# Editing a minibinder against inorganic pyrophosphatase

The target is a bacterial inorganic pyrophosphatase.

Target sequence: MDLSRIPAQPKPGILNVLIEIPGGSKNKYEYDKELEAFALDRVLYSSVKYPFDYGFVPNTLADDGDPLDGMVIIDEPTFPGCIIAARPIGMLEMIDGGDRDEKILCVPDKDPRYTHVKSLNDVAPHRLDEIAEFFRSYKNLEKKVTEILAWQDVGKVSALVEQCIKAAK

Starting binder: GMTEKEYMIEYLGEKYARLLQLRRAAAQGRLNPEFVARLAKRLRDRARAVVESEADLRLMLAFARRKGARTTEADLEAFLAEN

Predicted structure:
Amino acid sequence: MDLSRIPAQPKPGILNVLIEIPGGSKNKYEYDKELEAFALDRVLYSSVKYPFDYGFVPNTLADDGDPLDGMVIIDEPTFPGCIIAARPIGMLEMIDGGDRDEKILCVPDKDPRYTHVKSLNDVAPHRLDEIAEFFRSYKNLEKKVTEILAWQDVGKVSALVEQCIKAAK
Amino acid sequence: GMTEKEYMIEYLGEKYARLLQLRRAAAQGRLNPEFVARLAKRLRDRARAVVESEADLRLMLAFARRKGARTTEADLEAFLAEN
Repeated sequence: MDLSRIPAQPKPGILNVLIEIPGGSKNKYEYDKELEAFALDRVLYSSVKYPFDYGFVPNTLADDGDPLDGMVIIDEPTFPGCIIAARPIGMLEMIDGGDRDEKILCVPDKDPRYTHVKSLNDVAPHRLDEIAEFFRSYKNLEKKVTEILAWQDVGKVSALVEQCIKAAK
Repeated sequence: GMTEKEYMIEYLGEKYARLLQLRRAAAQGRLNPEFVARLAKRLRDRARAVVESEADLRLMLAFARRKGARTTEADLEAFLAEN
């Protein structure tokens, strides 16, 4: 897979999220750029499972040196390597390993069930709580510390995306 | 089990492996070298605060190698000694 051919923003307001981990999985799949294949990084130590499709935005670099993370609320889990054209609706700010870690929350651009979902206010508050709780707790048995900071509105996502695209060029 | 310090060293080792990939990209003209330099300085400062012994250094190296880094103890020592 040639990641350089996958634009971060295929059109204004839409991100390509390359899925690594389908919703419902305890398997933490990661794309290995040298192997050009998905590998199992580890199996989560706890009974929790990813509550959505999870991956990254190609051709971006966040301040920690990794691509920008994406979370996609979707009714049917996809698969490692699936590219989802996704509309951002907000982001979760957290600390992981002492680094600020932003995760963009998205919905699928091409699913009419989600055309009305434009911001965090359009997602059930309990769903947002579940997502935050997943990231607050999912590494506890690995003895790794994470901290949830805040949900941020979609207005802050555009600036972060632009910054991370520029950092990758 | 591992201590909190050892988990931090694991994290830093993984980030060092990533940094080496980014340095190669910058050397090939595919990435802004100033961005990589800022990332390197941040990682170095954090690692200096945590890596206190030769055992810590070897642990960080082992975690970097687990993530595919092709590097040596001497290279890591030199990295931590940079300004």

All structures and changes in binding described here are computed, not measured.

## Helices 1 and 2 and their connecting loop

Step 1. Bearing Tyr11Lys, Leu31Gly and Leu39Phe, the binder is predicted to bind more strongly. In helix 1, Lys11 trades tyrosine's hydrogen bond to target Asp99 for a salt bridge with Asp96. Loop residue Gly31 gives up contact with target Leu61 and Ala168, while Phe39 in helix 2 extends leucine's coverage of target Asp64 and Gly65 to Asp63. Complementary charge and a broader side chain may both help, though neither is tested alone. All three edits enter the working design.

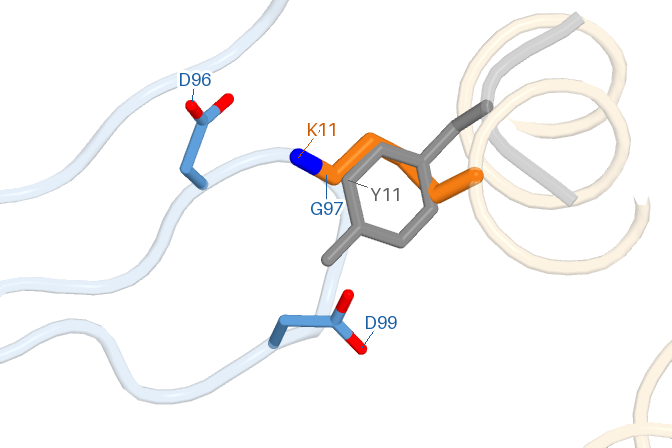
Tyr11Lys beside target Asp96, Gly97 and Asp99, with the old side chain gray, the new one orange and target residues blue. In every panel, a dashed line is a polar contact in that particular model; the discussion ignores those that don't recur across predictions.

Step 2. Met8Leu, Lys11Tyr, Ala37Glu and Ala62Glu together are a probable impairment and are dropped. Leu8 sits more firmly against target Gly97, but Tyr11 exchanges the Asp96 salt bridge for its former bond to Asp99. Neither new glutamate makes lasting contact, although added negative charge may be unwelcome near this acidic site.

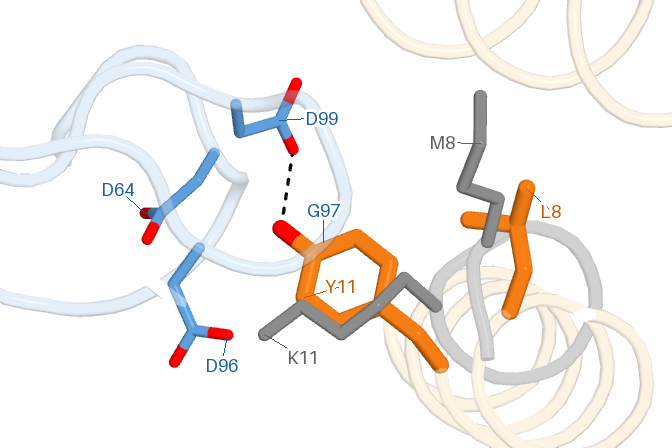
Lys11Tyr and Met8Leu with target Asp96, Gly97 and Asp99.

Step 3. Swap in Lys11Trp, Asn32Tyr and Arg46Lys, and the model gives a weaker binder, so the working design stands. Trp11 lies against target Gly97 and Asp99 without the Asp96 salt bridge, and Lys46 in helix 2 preserves arginine's pairing with Asp99. In the loop, Tyr32 reaches target Leu61, Ala168 and Lys169 but forfeits asparagine's hydrogen bond to the Ala167 backbone, a possible cost.

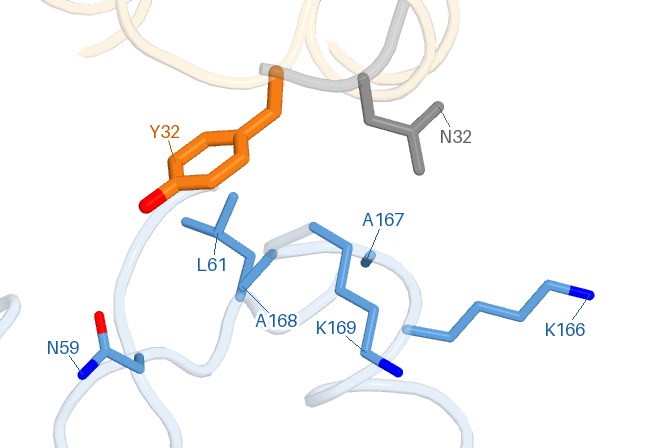
Asn32Tyr near target Leu61, Ala167, Ala168 and Lys169.

Step 4. Taken together, Lys11Tyr, Ala62Arg and Phe79Tyr appear to disfavor binding in the model and are set aside. Binder positions 62 and 79, in helices 3 and 4, stay off the interface. Tyr11 again replaces the salt bridge to target Asp96 with a hydrogen bond to Asp99, making it the likeliest cause.

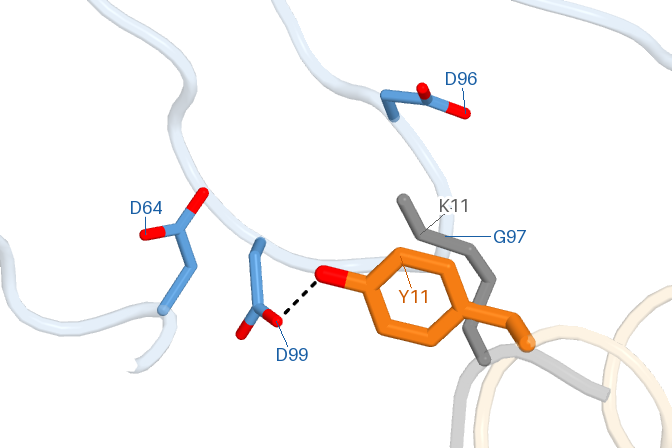
Lys11Tyr with target Asp96, Gly97 and Asp99.

Step 5. With Met8Arg, Lys11Trp, Arg46Lys and Met60Phe, the binder is predicted to bind more tightly, and this becomes the working design. Trp11 and Lys46 behave as in step 3, so the Asp96 salt bridge is evidently dispensable. Arg8 only grazes target Gly97 and Gly98 but adds positive charge near the aspartates, while Phe60 in helix 3 makes no lasting contact. The difference from step 3 lies in these two edits, in keeping Asn32, or both.

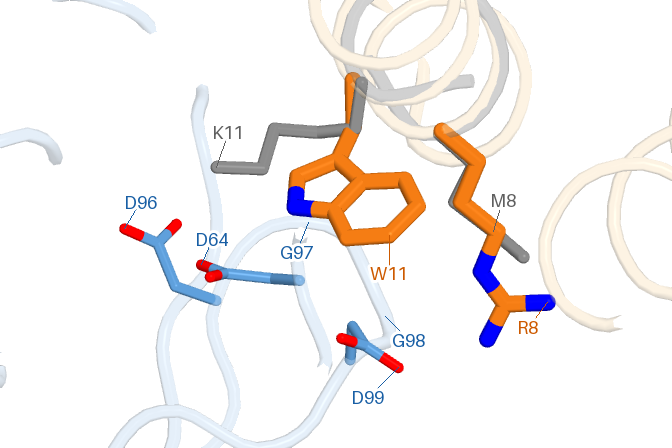
Lys11Trp and Met8Arg near target Asp96, Gly97, Gly98 and Asp99.

Step 6. The Trp11Phe, Arg18Asn and Phe35Ser variant is set against the working design, and its predicted binding is about the same, so it is not adopted. Phe11 keeps an aromatic ring over target Gly97 and Asp99. Asn18 holds target Asp66 by a hydrogen bond instead of a salt bridge. Ser35 abandons target Leu61, Ala62 and Gly65 but takes over Asn32's bond to the Ala167 backbone. Binder Arg8 also gains a salt bridge to Asp99 as Arg42 loses its own, so gains and losses may cancel.

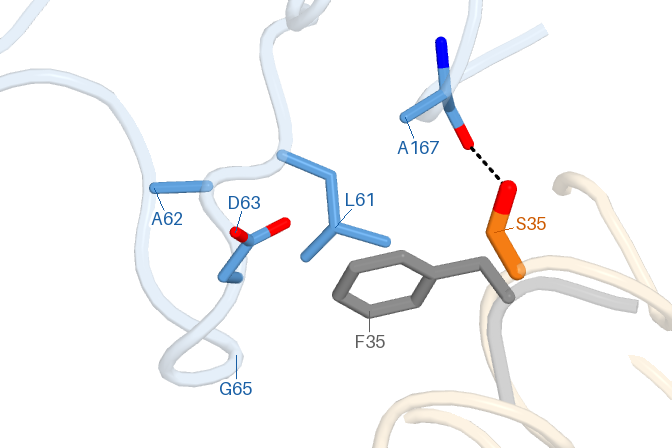
Phe35Ser with target Leu61, Ala62, Gly65 and Ala167.

## The binder's N-terminal end and nearby contacts

Step 7. Bearing Gly1Asp, Met2Tyr and Asn32Val, the binder is expected to bind far less strongly, and the edits are discarded. Position 1 still only brushes target Lys143, and Tyr2 adds Lys143 to methionine's contact with Lys144. Val32 touches target Lys169 but its side chain cannot hydrogen-bond to Ala167. As in step 3, losing that bond without a replacement may matter.

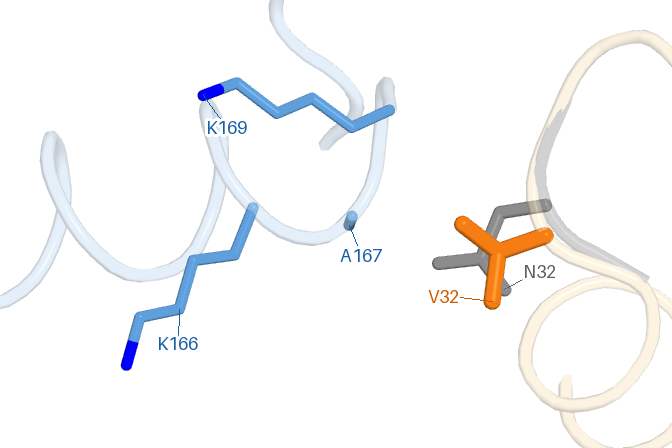
Asn32Val near target Lys166, Ala167 and Lys169.

Step 8. Arg8Met, Trp11Tyr, Arg58Glu and Ala62Glu amount to a probable large impairment and are not kept. Met8 rests against target Gly97, and Tyr11 adds a hydrogen bond to Asp99, while binder Tyr7 loses its bond to target Lys139. The helix 3 glutamates have no stable partners. These contacts hardly explain the size of the drop, but the marked shift toward negative charge could.

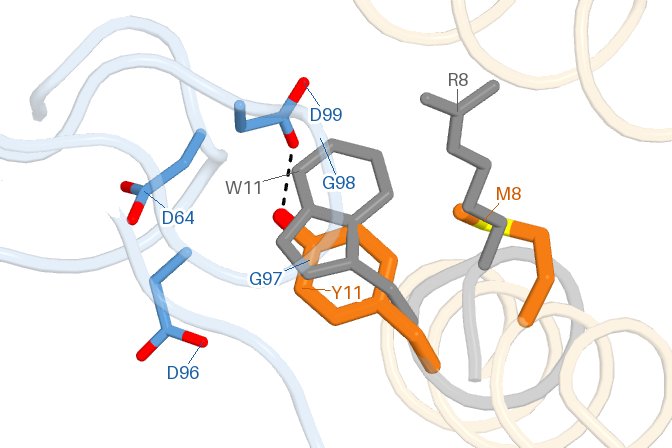
Trp11Tyr and Arg8Met near target Gly97, Gly98 and Asp99.

Step 9. Swap in Tyr7Ser, Trp11Asn and Phe35Leu, and the prediction is a much weaker binder with no reliable placement on the target. The working design retains Tyr7, which hydrogen-bonds to target Asp96 and Lys139 and lies against Gly97 and Lys144. Removing this ring along with those at 11 and 35 plausibly strips away too much contact surface.

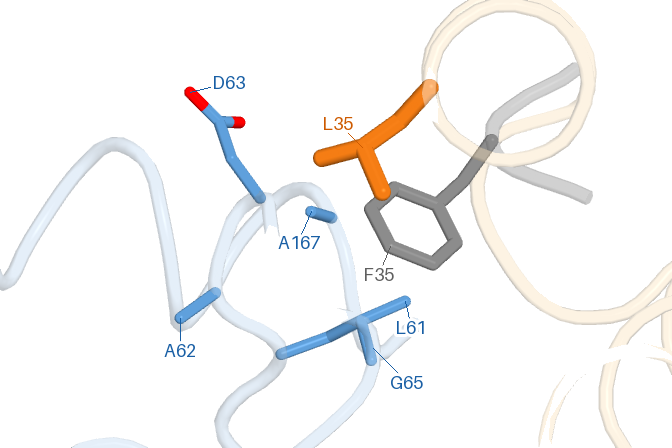
Phe35Leu with target Leu61, Ala62, Gly65 and Ala167.

Step 10. As a set, Tyr7Trp, Glu10Phe, Leu22Phe and Arg24Gln are predicted to disfavor binding strongly, and none is retained. Trp7 still meets target Lys144 but loses tyrosine's hydrogen bonds. Phe10 and Gln24 give up salt bridges to target Lys144 and Glu34, respectively. Phe22 adds target Gly65 to leucine's contact with Leu61, apparently too little to offset the lost polar pairings along helix 1.

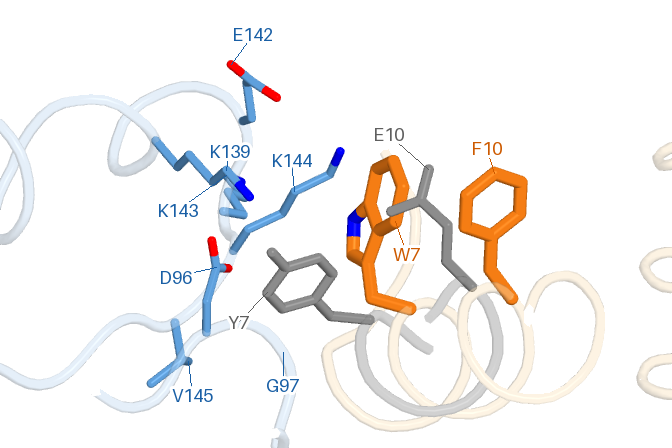
Tyr7Trp and Glu10Phe near target Asp96, Lys139 and Lys144.

## The acidic patches and their edges

Step 11. With Met2Asp, Lys15Ala and Arg42Lys, the modelled binder holds the target less tightly, leaving the working design unchanged. Asp2 loses methionine's contact with target Lys144. Lys42 keeps the salt bridge to target Asp99 and adds a bond to the Asp63 backbone. Ala15, short and uncharged, surrenders lysine's salt bridges to target Asp64 and Asp66, probably the main loss.

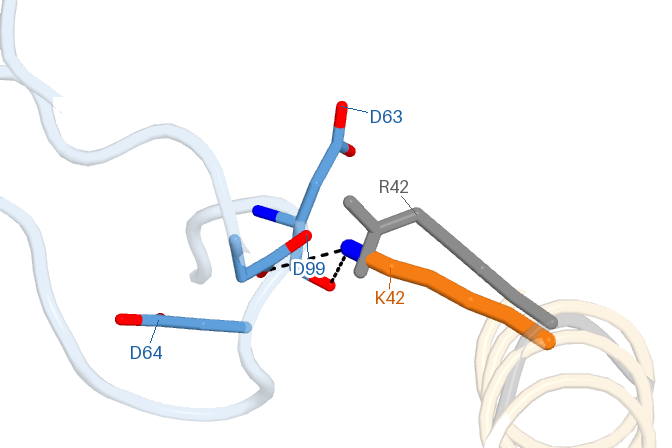
Arg42Lys with target Asp63, Asp64 and Asp99.

Step 12. The Phe35Lys, Phe39Lys, Arg42His and Lys46His variant is compared with the working design, and its predicted binding is far inferior. It cannot be docked with confidence and is dropped. These helix 2 edits remove the rings covering target Leu61, Ala62, Asp64 and Gly65, and put mostly neutral histidines where cations paired with Asp99. Lysines elsewhere on the helix seem no substitute.

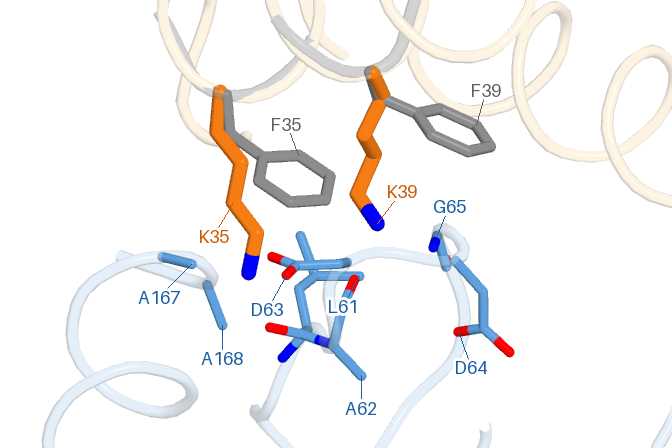
Phe35Lys and Phe39Lys laid onto the earlier design's pose, near target Leu61, Asp64, Gly65 and Ala167.

Step 13. Bearing Tyr7Lys, Arg24Trp, Arg42Lys and Lys67Asp, the binder is predicted to bind far less strongly, and the variant is discarded. Lys7 loses tyrosine's hydrogen bonds and only skims target Lys143 and Val145. Trp24 gives up the pairing with target Glu34, and Lys42 this time lets go of Asp99. In helix 3, Asp67 reverses the charge that paired with target Glu30 and Asp41. The losses probably accumulate.

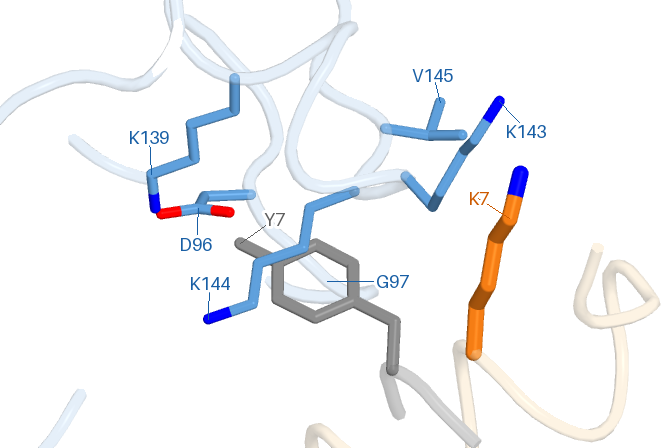
Tyr7Lys near target Asp96, Lys139, Lys143 and Val145.

Step 14. Arg18Tyr, Gln21Asn, Arg24Asn and Phe39Asn are a probable large impairment, yield no trustworthy complex and are not kept. They remove the arginines paired with target Asp66 and Glu34, shorten a glutamine at the fringe of Glu34, and take away the ring over Asp64 and Gly65. Since step 6 tolerates losing Arg18, the combination seems more to blame than that loss alone.

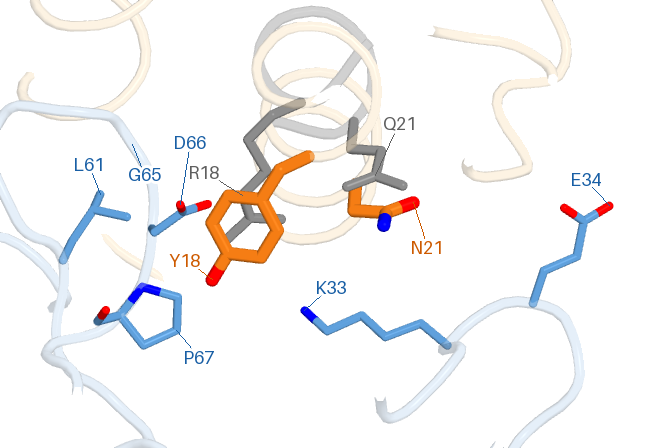
Arg18Tyr and Gln21Asn near target Glu34, Gly65 and Asp66.

Step 15. Swap in Gly31Tyr, Phe35Ser and Arg42Tyr, and the computed result is a much weaker binder, which is not adopted. Tyr31 reaches target Leu61 and Ala168, and Tyr42 replaces the salt bridge to Asp99 with a hydrogen bond. Ser35 again takes over the Ala167 bond from Asn32. Step 6 accommodates that serine, so suspicion falls on bulk at 31, lost charge at 42 or the combination.

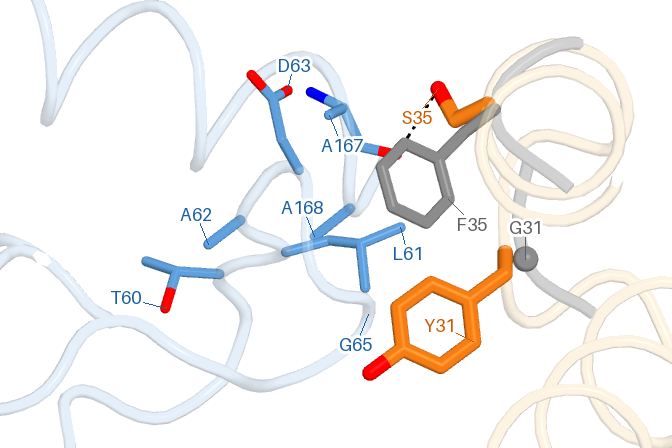
Phe35Ser and Gly31Tyr near target Leu61, Ala167 and Ala168.

## The resulting interface

The best design is that of step 5, carrying Met8Arg, Tyr11Trp, Leu31Gly, Leu39Phe, Arg46Lys and Met60Phe relative to the start. It is predicted to bind far better than the starting binder, with a confidently modelled interface.

Final binder: GMTEKEYRIEWLGEKYARLLQLRRAAAQGRGNPEFVARFAKRLRDKARAVVESEADLRLFLAFARRKGARTTEADLEAFLAEN

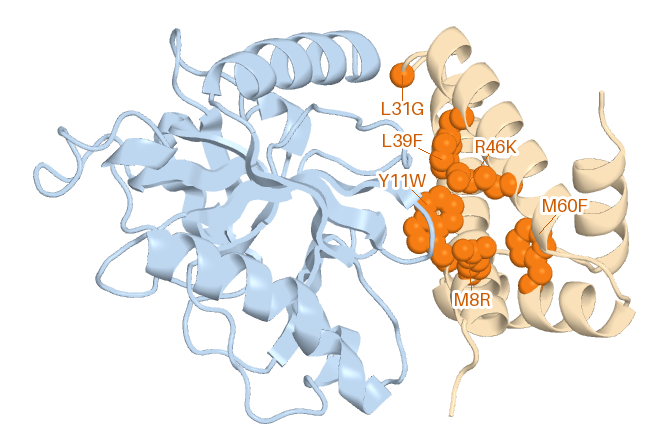
The final complex, with the target pale blue, the binder pale orange and side chains that differ from the start as orange spheres.

Because every step combines edits, preferences at single positions are inferences. The predictions favor positive side chains facing the target's acidic residues: binder Lys15 and Arg18 at Asp64 and Asp66, Arg24 at Glu34, Arg42 and Lys46 at Asp99, and Lys67 at Glu30 and Asp41. Binder Glu10 supplies the opposite charge for target Lys144.

They also favor binder Tyr7, whose hydroxyl suits target Asp96 and Lys139, and aromatic rings over the target's glycine-containing loops, with Trp or perhaps Phe at 11 and Phe at 39. Binder Leu22 and Phe35 cover target Leu61, though position 35 can accept serine in one combination. In the connecting loop, the favored design has a small residue at 31 and Asn32 bonded to the target's Ala167 backbone.

The changes to avoid, by these predictions, are adding acidic residues, replacing Tyr7 or Asn32, returning to tyrosine at 11, and removing several rings or salt bridges at once.